Scientist: The target is a bacterial polymerase beta nucleotidyltransferase domain-containing protein.

Target sequence: MLQLREQDRHTLQATLARFPEVRRAWVFGSRAAGRARRASDIDLAIEAPALAPARWHDLIEALEQAPVIYRLDVIHLDTLDDPVLKQAILHNRTPL

Starting nanobody, numbered sequentially: EVQLVESGGGLVQAGGSLRLSCVASGIDFDAEKMAWYRQPPGNERDWVATIVDEIGYYADSVKGRFTVSRDNAKNTLYLQMNSLEPEDTATYYCWDSENYIWGQGTLVTVSS

Here is the predicted structure of the unmutated complex.
Amino acid sequence: MLQLREQDRHTLQATLARFPEVRRAWVFGSRAAGRARRASDIDLAIEAPALAPARWHDLIEALEQAPVIYRLDVIHLDTLDDPVLKQAILHNRTPL
Amino acid sequence: EVQLVESGGGLVQAGGSLRLSCVASGIDFDAEKMAWYRQPPGNERDWVATIVDEIGYYADSVKGRFTVSRDNAKNTLYLQMNSLEPEDTATYYCWDSENYIWGQGTLVTVSS
Repeated sequence: MLQLREQDRHTLQATLARFPEVRRAWVFGSRAAGRARRASDIDLAIEAPALAPARWHDLIEALEQAPVIYRLDVIHLDTLDDPVLKQAILHNRTPL
Repeated sequence: EVQLVESGGGLVQAGGSLRLSCVASGIDFDAEKMAWYRQPPGNERDWVATIVDEIGYYADSVKGRFTVSRDNAKNTLYLQMNSLEPEDTATYYCWDSENYIWGQGTLVTVSS
């Protein structure tokens, strides 16, 4: 179950909607598992196989400017070169 | 093969309205993220609006004037454009994020 305020979910979706390269966004970590604490970061995995590195920087900048009070840990799922983290995300993720 | 075909463009006076259509053929029209982009003459392609499921998201320049919607029974995405301004003049493109395809575009010209 996704533990995220609807306001924050909407803000993140609106930000990502500006980027056609993004197919889907996933929440993982404690918020996806229902174990989030009040101050927990929002862990996002972005599925965007055609997203160029320059556009990734633009996406990260846009997310940093979004009015969400929690810290965002954002990864590019398609280029992730950490098999342990990738396994953990695949096991415990929820659509944003 | 998935194809997107835009229509409904034309010449309209400032303050007028147009409704653009994007008809999808192929698979997977339901539920996914689709978007409208526009390319003004001599400029890069700019984001206009995105629909995720049934919820629309808009560029600041079109908020309150444009509405994105879709009819899954007709495999059609719509862009209702109201209060058109000369700055809205562009070729409008439909985009499907799942299949990574663009339509061929439909030209909208807004005259003063």

All structures and binding outcomes here come from computation, and none is a measurement.

What does Y57→N + Y100→W do to the nanobody?

Colleague: Predicted binding is far weaker. Y57 in CDR2 lies against the target's helical H10, Q13, A14 and A17. Y100 in CDR3 hydrogen-bonds to the backbone of target E21 and touches R23, P49 and A50. The mutant has no reliable pose, so neither substitution can be singled out.

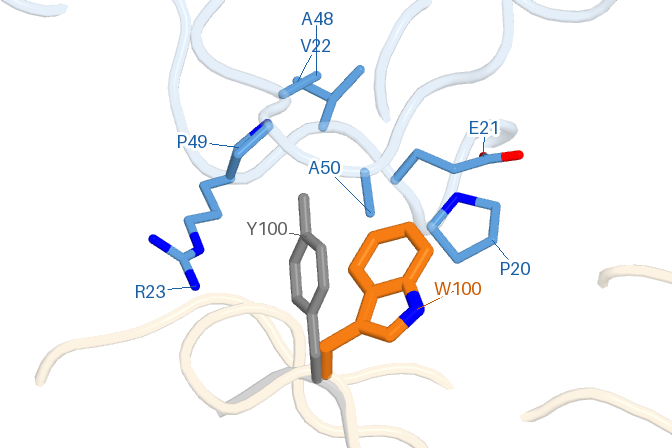
Y100→W overlaid on the earlier pose near target E21, R23 and P49, with the old side chain gray, the new one orange and the target blue. In every panel, a dashed line is a polar contact in that particular model; the text goes by what most predictions agree on, which may be fewer bonds.

Scientist: And Y57→F + Y100→K?

Colleague: It comes out far behind in the prediction, with no trustworthy placement. Phenylalanine removes only a hydroxyl, while lysine puts a positive charge near target R23. Repulsion there is plausible but untested.

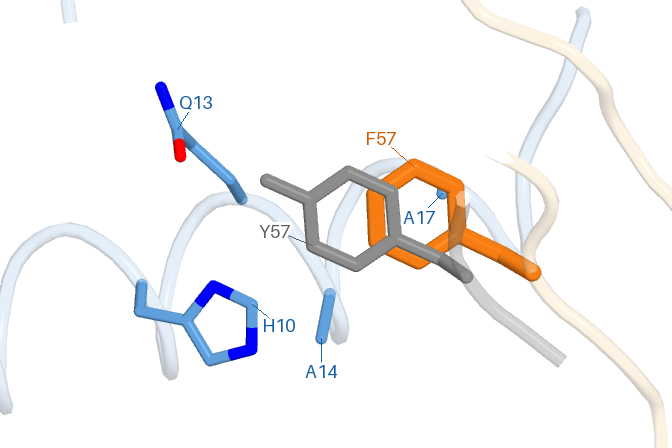
Y57→F beside target H10, Q13, A14 and A17.

Scientist: What about T50→P + V52→P in CDR2?

Colleague: Computed binding drops sharply. T50 hydrogen-bonds to the backbone of target A17, and V52 grazes target Q13. The mutant finds no settled pose, perhaps because prolines distort the strand carrying these residues.

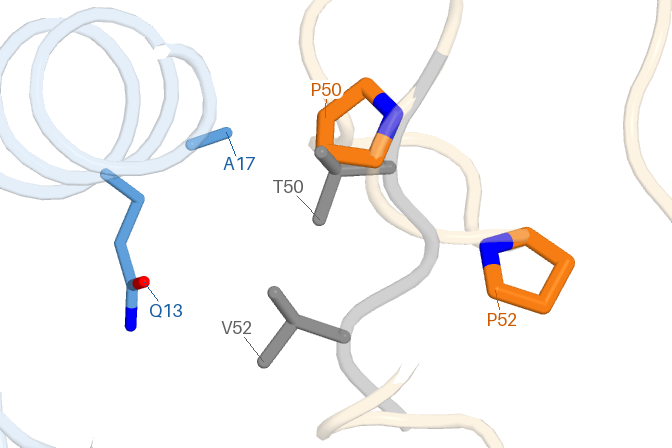
T50→P + V52→P overlaid on the earlier pose near target Q13 and A17.

Scientist: How does Y57→N + Y100→D fare?

Colleague: Predicted binding is much weaker, and the placement is uncertain. Small polar groups replace the rings against the target's helix and its E21 loop, probably covering less surface.

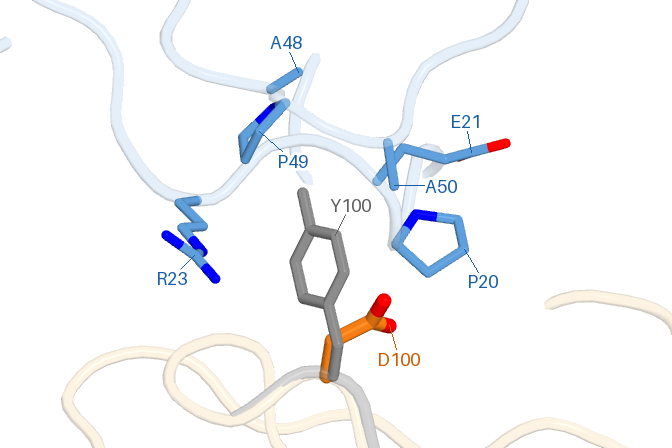
Y100→D overlaid on the earlier pose near target E21, R23 and P49.

Scientist: And E98→D + Y100→G in CDR3?

Colleague: Computed binding goes down. E98 hydrogen-bonds to target R23 through its own backbone, which aspartate could also do, whereas glycine removes Y100's packing surface. Without a dependable pose, the cause stays open.

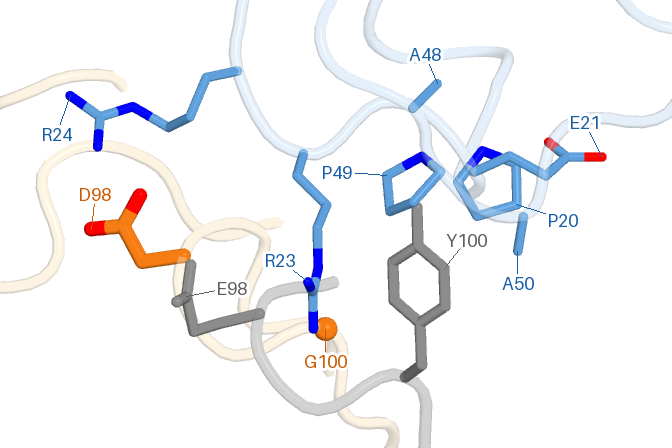
E98→D + Y100→G near target E21, R23 and R24.

Scientist: What happens with E32→Y + Y100→Q?

Colleague: This mutant comes out ahead in the prediction and becomes the current lead. In CDR1, position 32 trades a salt bridge with target R24 for packing against target P95. Q100 still touches target E21 but hydrogen-bonds to the backbone of target P20, while the nanobody's W95 loses its own bond there. Either substitution could be responsible.

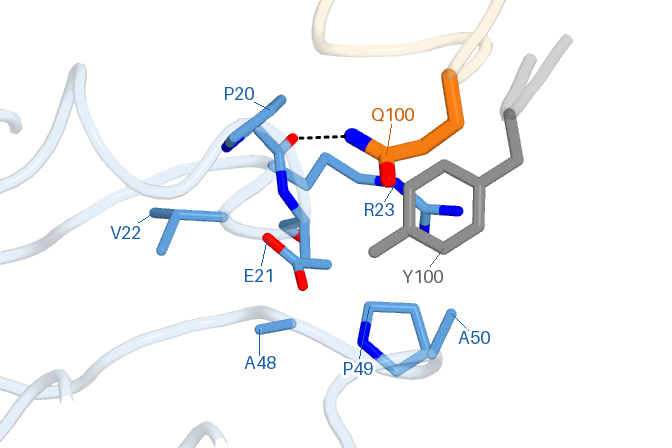
Y100→Q near target P20, E21 and R23.

Scientist: What does S97→Y add in CDR3?

Colleague: Predicted binding is stronger, so it is carried forward. Serine rests against target R23, whereas tyrosine packs against P20 and hydrogen-bonds to the backbone of A17. Its length likely lets it cover the proline and reach the helix together. The nanobody's W47, T50 and V52 also gain contacts with target R18, A17 and Q13, respectively, though W47 leaves A14 and the nanobody's W102 leaves P20.

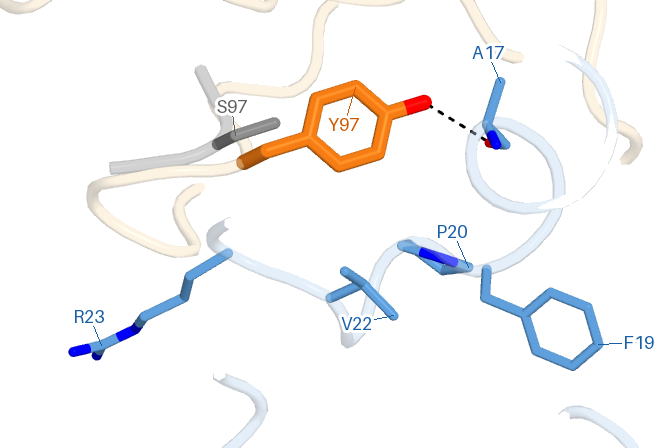
S97→Y near target A17, P20 and R23.

Scientist: And D30→G in CDR1?

Colleague: Computed binding is essentially unchanged, and the current lead keeps D30. Neither residue touches the target consistently, which probably explains the indifference.

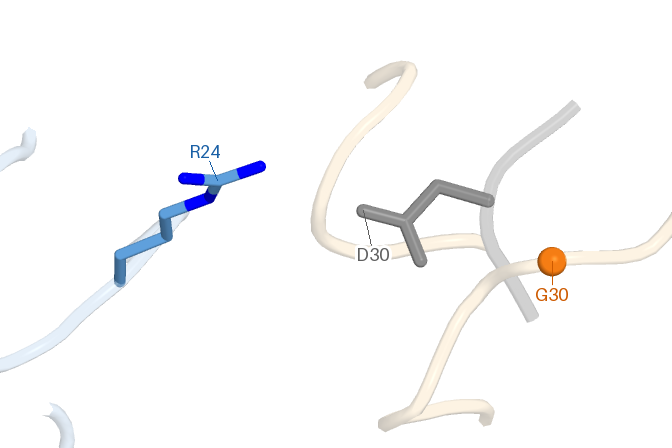
D30→G with target R24.

Scientist: How about T50→I + Y97→R?

Colleague: The mutant falls far behind in the prediction and has no reliable pose. Isoleucine adds bulk where T50 meets target A17. Arginine replaces the ring on target P20 with a flexible, charged chain near target R23. Either could disturb the fit.

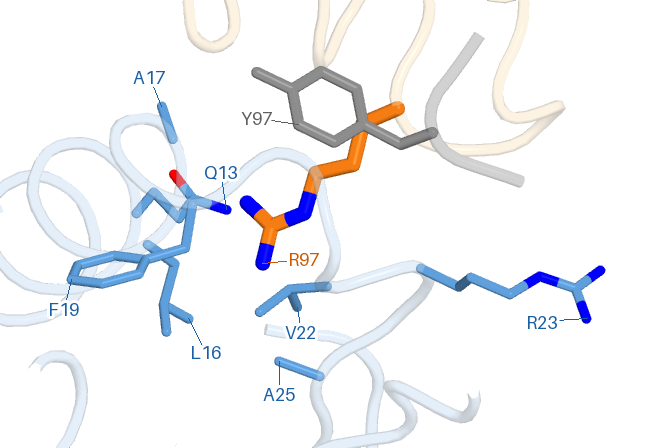
Y97→R near target L16, A17, V22 and R23.

Scientist: What about Y32→D?

Colleague: Predicted binding stays about level, and Y32 remains. In the current lead, Y32 no longer keeps a steady contact, and aspartate makes none either. That suggests the position contributes little here.

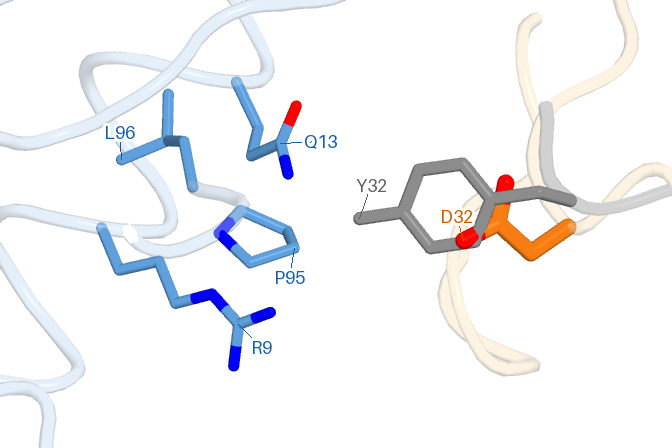
Y32→D near target R9, P95 and L96.

Scientist: And K33→R + Y57→F?

Colleague: Computed binding goes up, making this the current lead. K33 in CDR1 only brushes target L16 and V22, whereas arginine hydrogen-bonds to the backbone of V22 and R23, a job that suits its broad guanidinium group. F57 loses tyrosine's hydrogen bond to target H10 but keeps the packing on H10, Q13 and A14. The nanobody's Y32 also regains target P95, and Y97 reaches target R23. The credit cannot be divided, but phenylalanine is evidently acceptable at 57 in this setting.

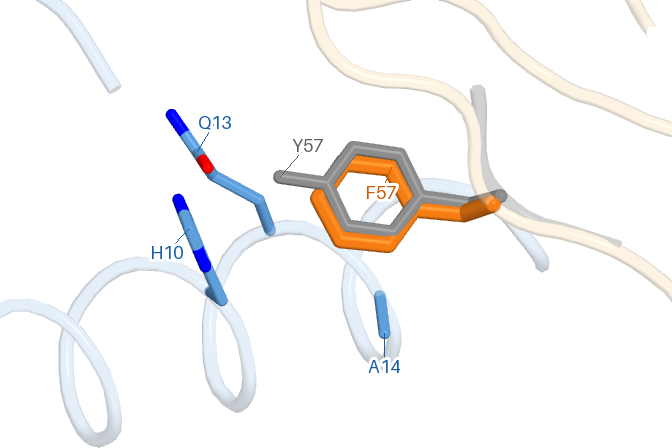
Y57→F against target H10, Q13 and A14.

Scientist: What comes of R33→M + Y97→I?

Colleague: Predicted binding is far weaker, with no convincing pose. Neither new side chain can hydrogen-bond as R33 does to the backbone of target V22 and R23, or as Y97 does to that of A17. Losing those anchors is a likely cause.

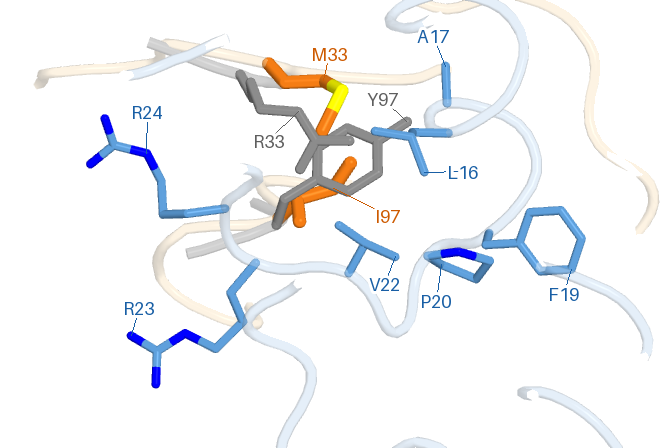
R33→M + Y97→I near target A17, P20, V22 and R23.

Scientist: And Y97→M alone?

Colleague: It comes out behind in the prediction. Methionine still touches target P20 but gives up the A17 hydrogen bond and the packing on A17 and R23. The nanobody's R33 shifts from the backbone of target V22 and R23 to that of L96. Its W47 and T50 now hydrogen-bond to target A17, apparently without making up the loss.

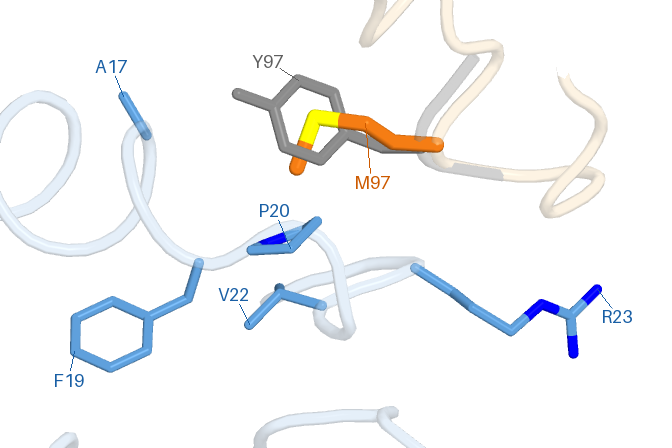
Y97→M near target A17, P20 and R23.

Scientist: What about R33→S + Y97→F?

Colleague: Computed binding goes down. Serine loses arginine's backbone bonds and makes no lasting contact. Phenylalanine keeps target P20 but loses A17 and R23. New backbone bonds form from the nanobody's Y37 to target R18, and from W47 and T50 to target A17. The missing hydroxyl may matter, but the change at 33 prevents a clean test.

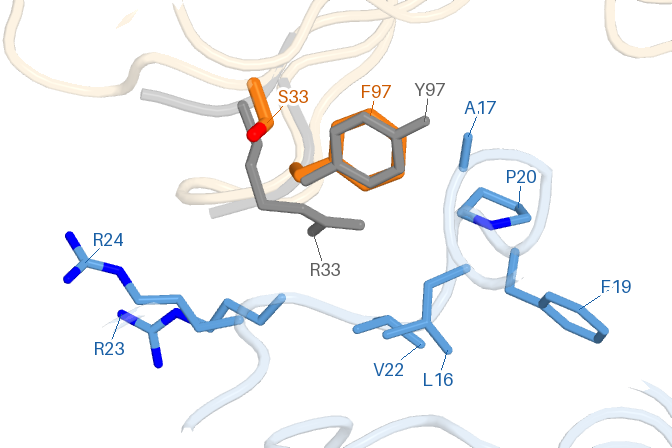
R33→S + Y97→F near target A17, P20, V22 and R23.

Scientist: How does Y97→L + E98→Y do?

Colleague: Predicted binding is much weaker. Leucine retains only the contact with target P20. Y98 lies against target R23 and R24 and bonds to R23 through its own backbone, but it cannot form E98's salt bridge with R24. Both losses may contribute.

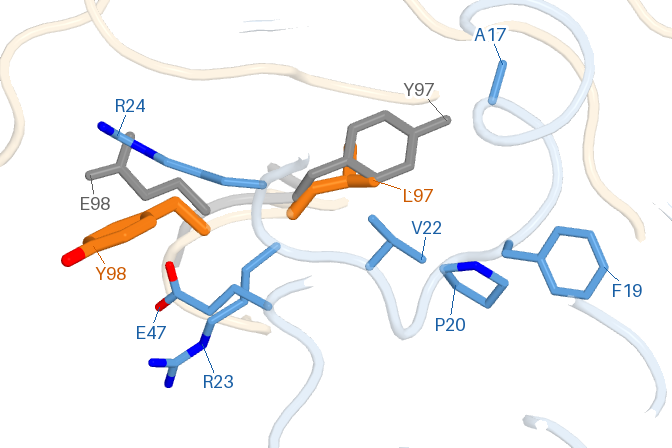
Y97→L + E98→Y near target P20, R23 and R24.

Scientist: And reverting with Y97→S?

Colleague: Computed binding falls steeply. Serine touches only target R23, leaving P20 and A17. The nanobody's R33 loses its bond to target R23, and V52 and I55 come away from target Q13 and H10. A hydroxyl on so short a side chain seems unable to replace tyrosine's reach and surface.

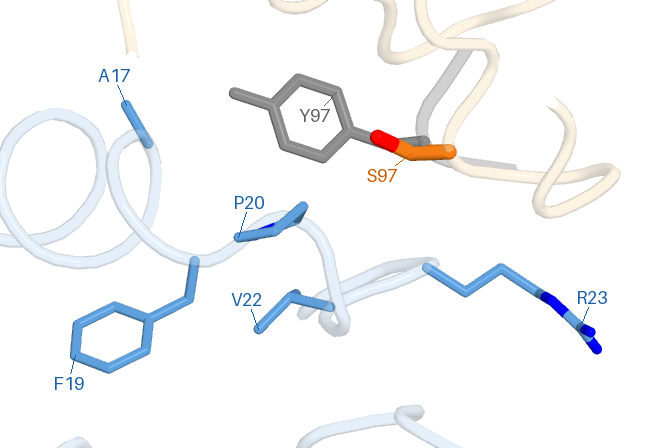
Y97→S near target A17, P20 and R23.

Scientist: What does I55→P + F57→D do in CDR2?

Colleague: It lands far behind in the prediction. Proline loses I55's contact with target H10. Aspartate hydrogen-bonds to H10 and touches A14, but both it and the nanobody's V52 lose target Q13. This helix face probably prefers broad nonpolar cover, though proline may also reshape the loop.

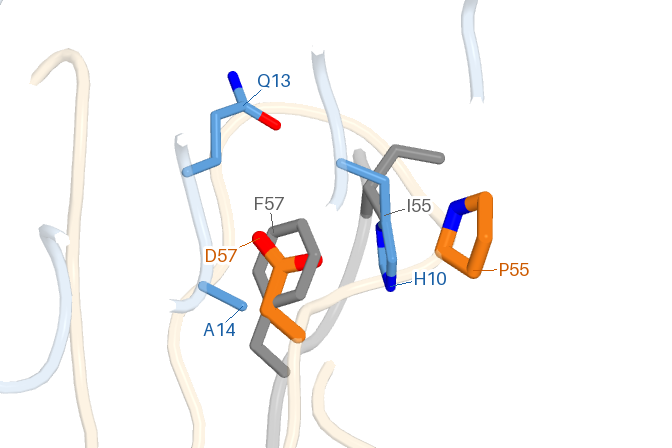
I55→P + F57→D near target H10, Q13 and A14.

Scientist: Which design is best overall?

Colleague: The one carrying E32→Y + K33→R + Y57→F + S97→Y + Y100→Q. Its predicted binding is far stronger than the starting nanobody's, and its interface is modelled with confidence.

Its sequence is: EVQLVESGGGLVQAGGSLRLSCVASGIDFDAYRMAWYRQPPGNERDWVATIVDEIGFYADSVKGRFTVSRDNAKNTLYLQMNSLEPEDTATYYCWDYENQIWGQGTLVTVSS

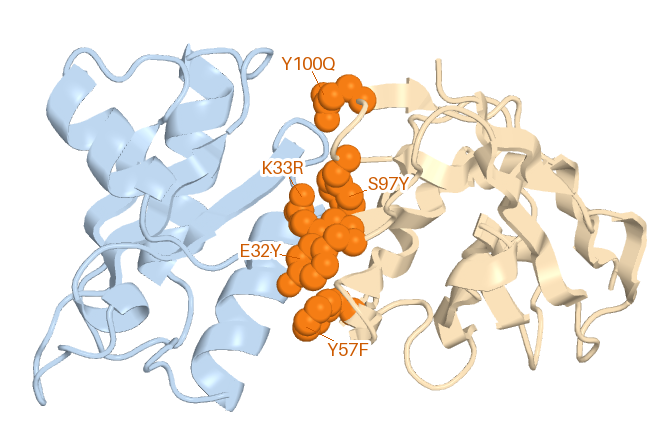
The final complex, with the target pale blue, the nanobody pale orange and the side chains that differ from the start as orange spheres.

Scientist: So what does this target want from a binder?

Colleague: The predictions favor hydrogen bonds to the exposed backbone from target A17 to R23, with packing around P20. Tyrosine at nanobody position 97 has the clearest support, since it provides both, and methionine or serine alone weakens predicted binding. R33 and Q100 add backbone bonds, though each arrives with another substitution. The nanobody's Y37 and W95 also cover target P20, and an acidic residue at 98 pairs with target R24.

Along the target's helix from H10 to R18, the predictions favor largely nonpolar cover from the nanobody's W47, T50, V52, I55 and an aromatic ring at 57. Positions 30 and 32 look tolerant, although Y32 ends up hydrogen-bonded to target R9 and against P95 and L96. Avoid replacing Y97, and be wary of CDR2 prolines, small polar residues at 57 and losing the charge at 33 or 98, though those warnings rest on paired substitutions.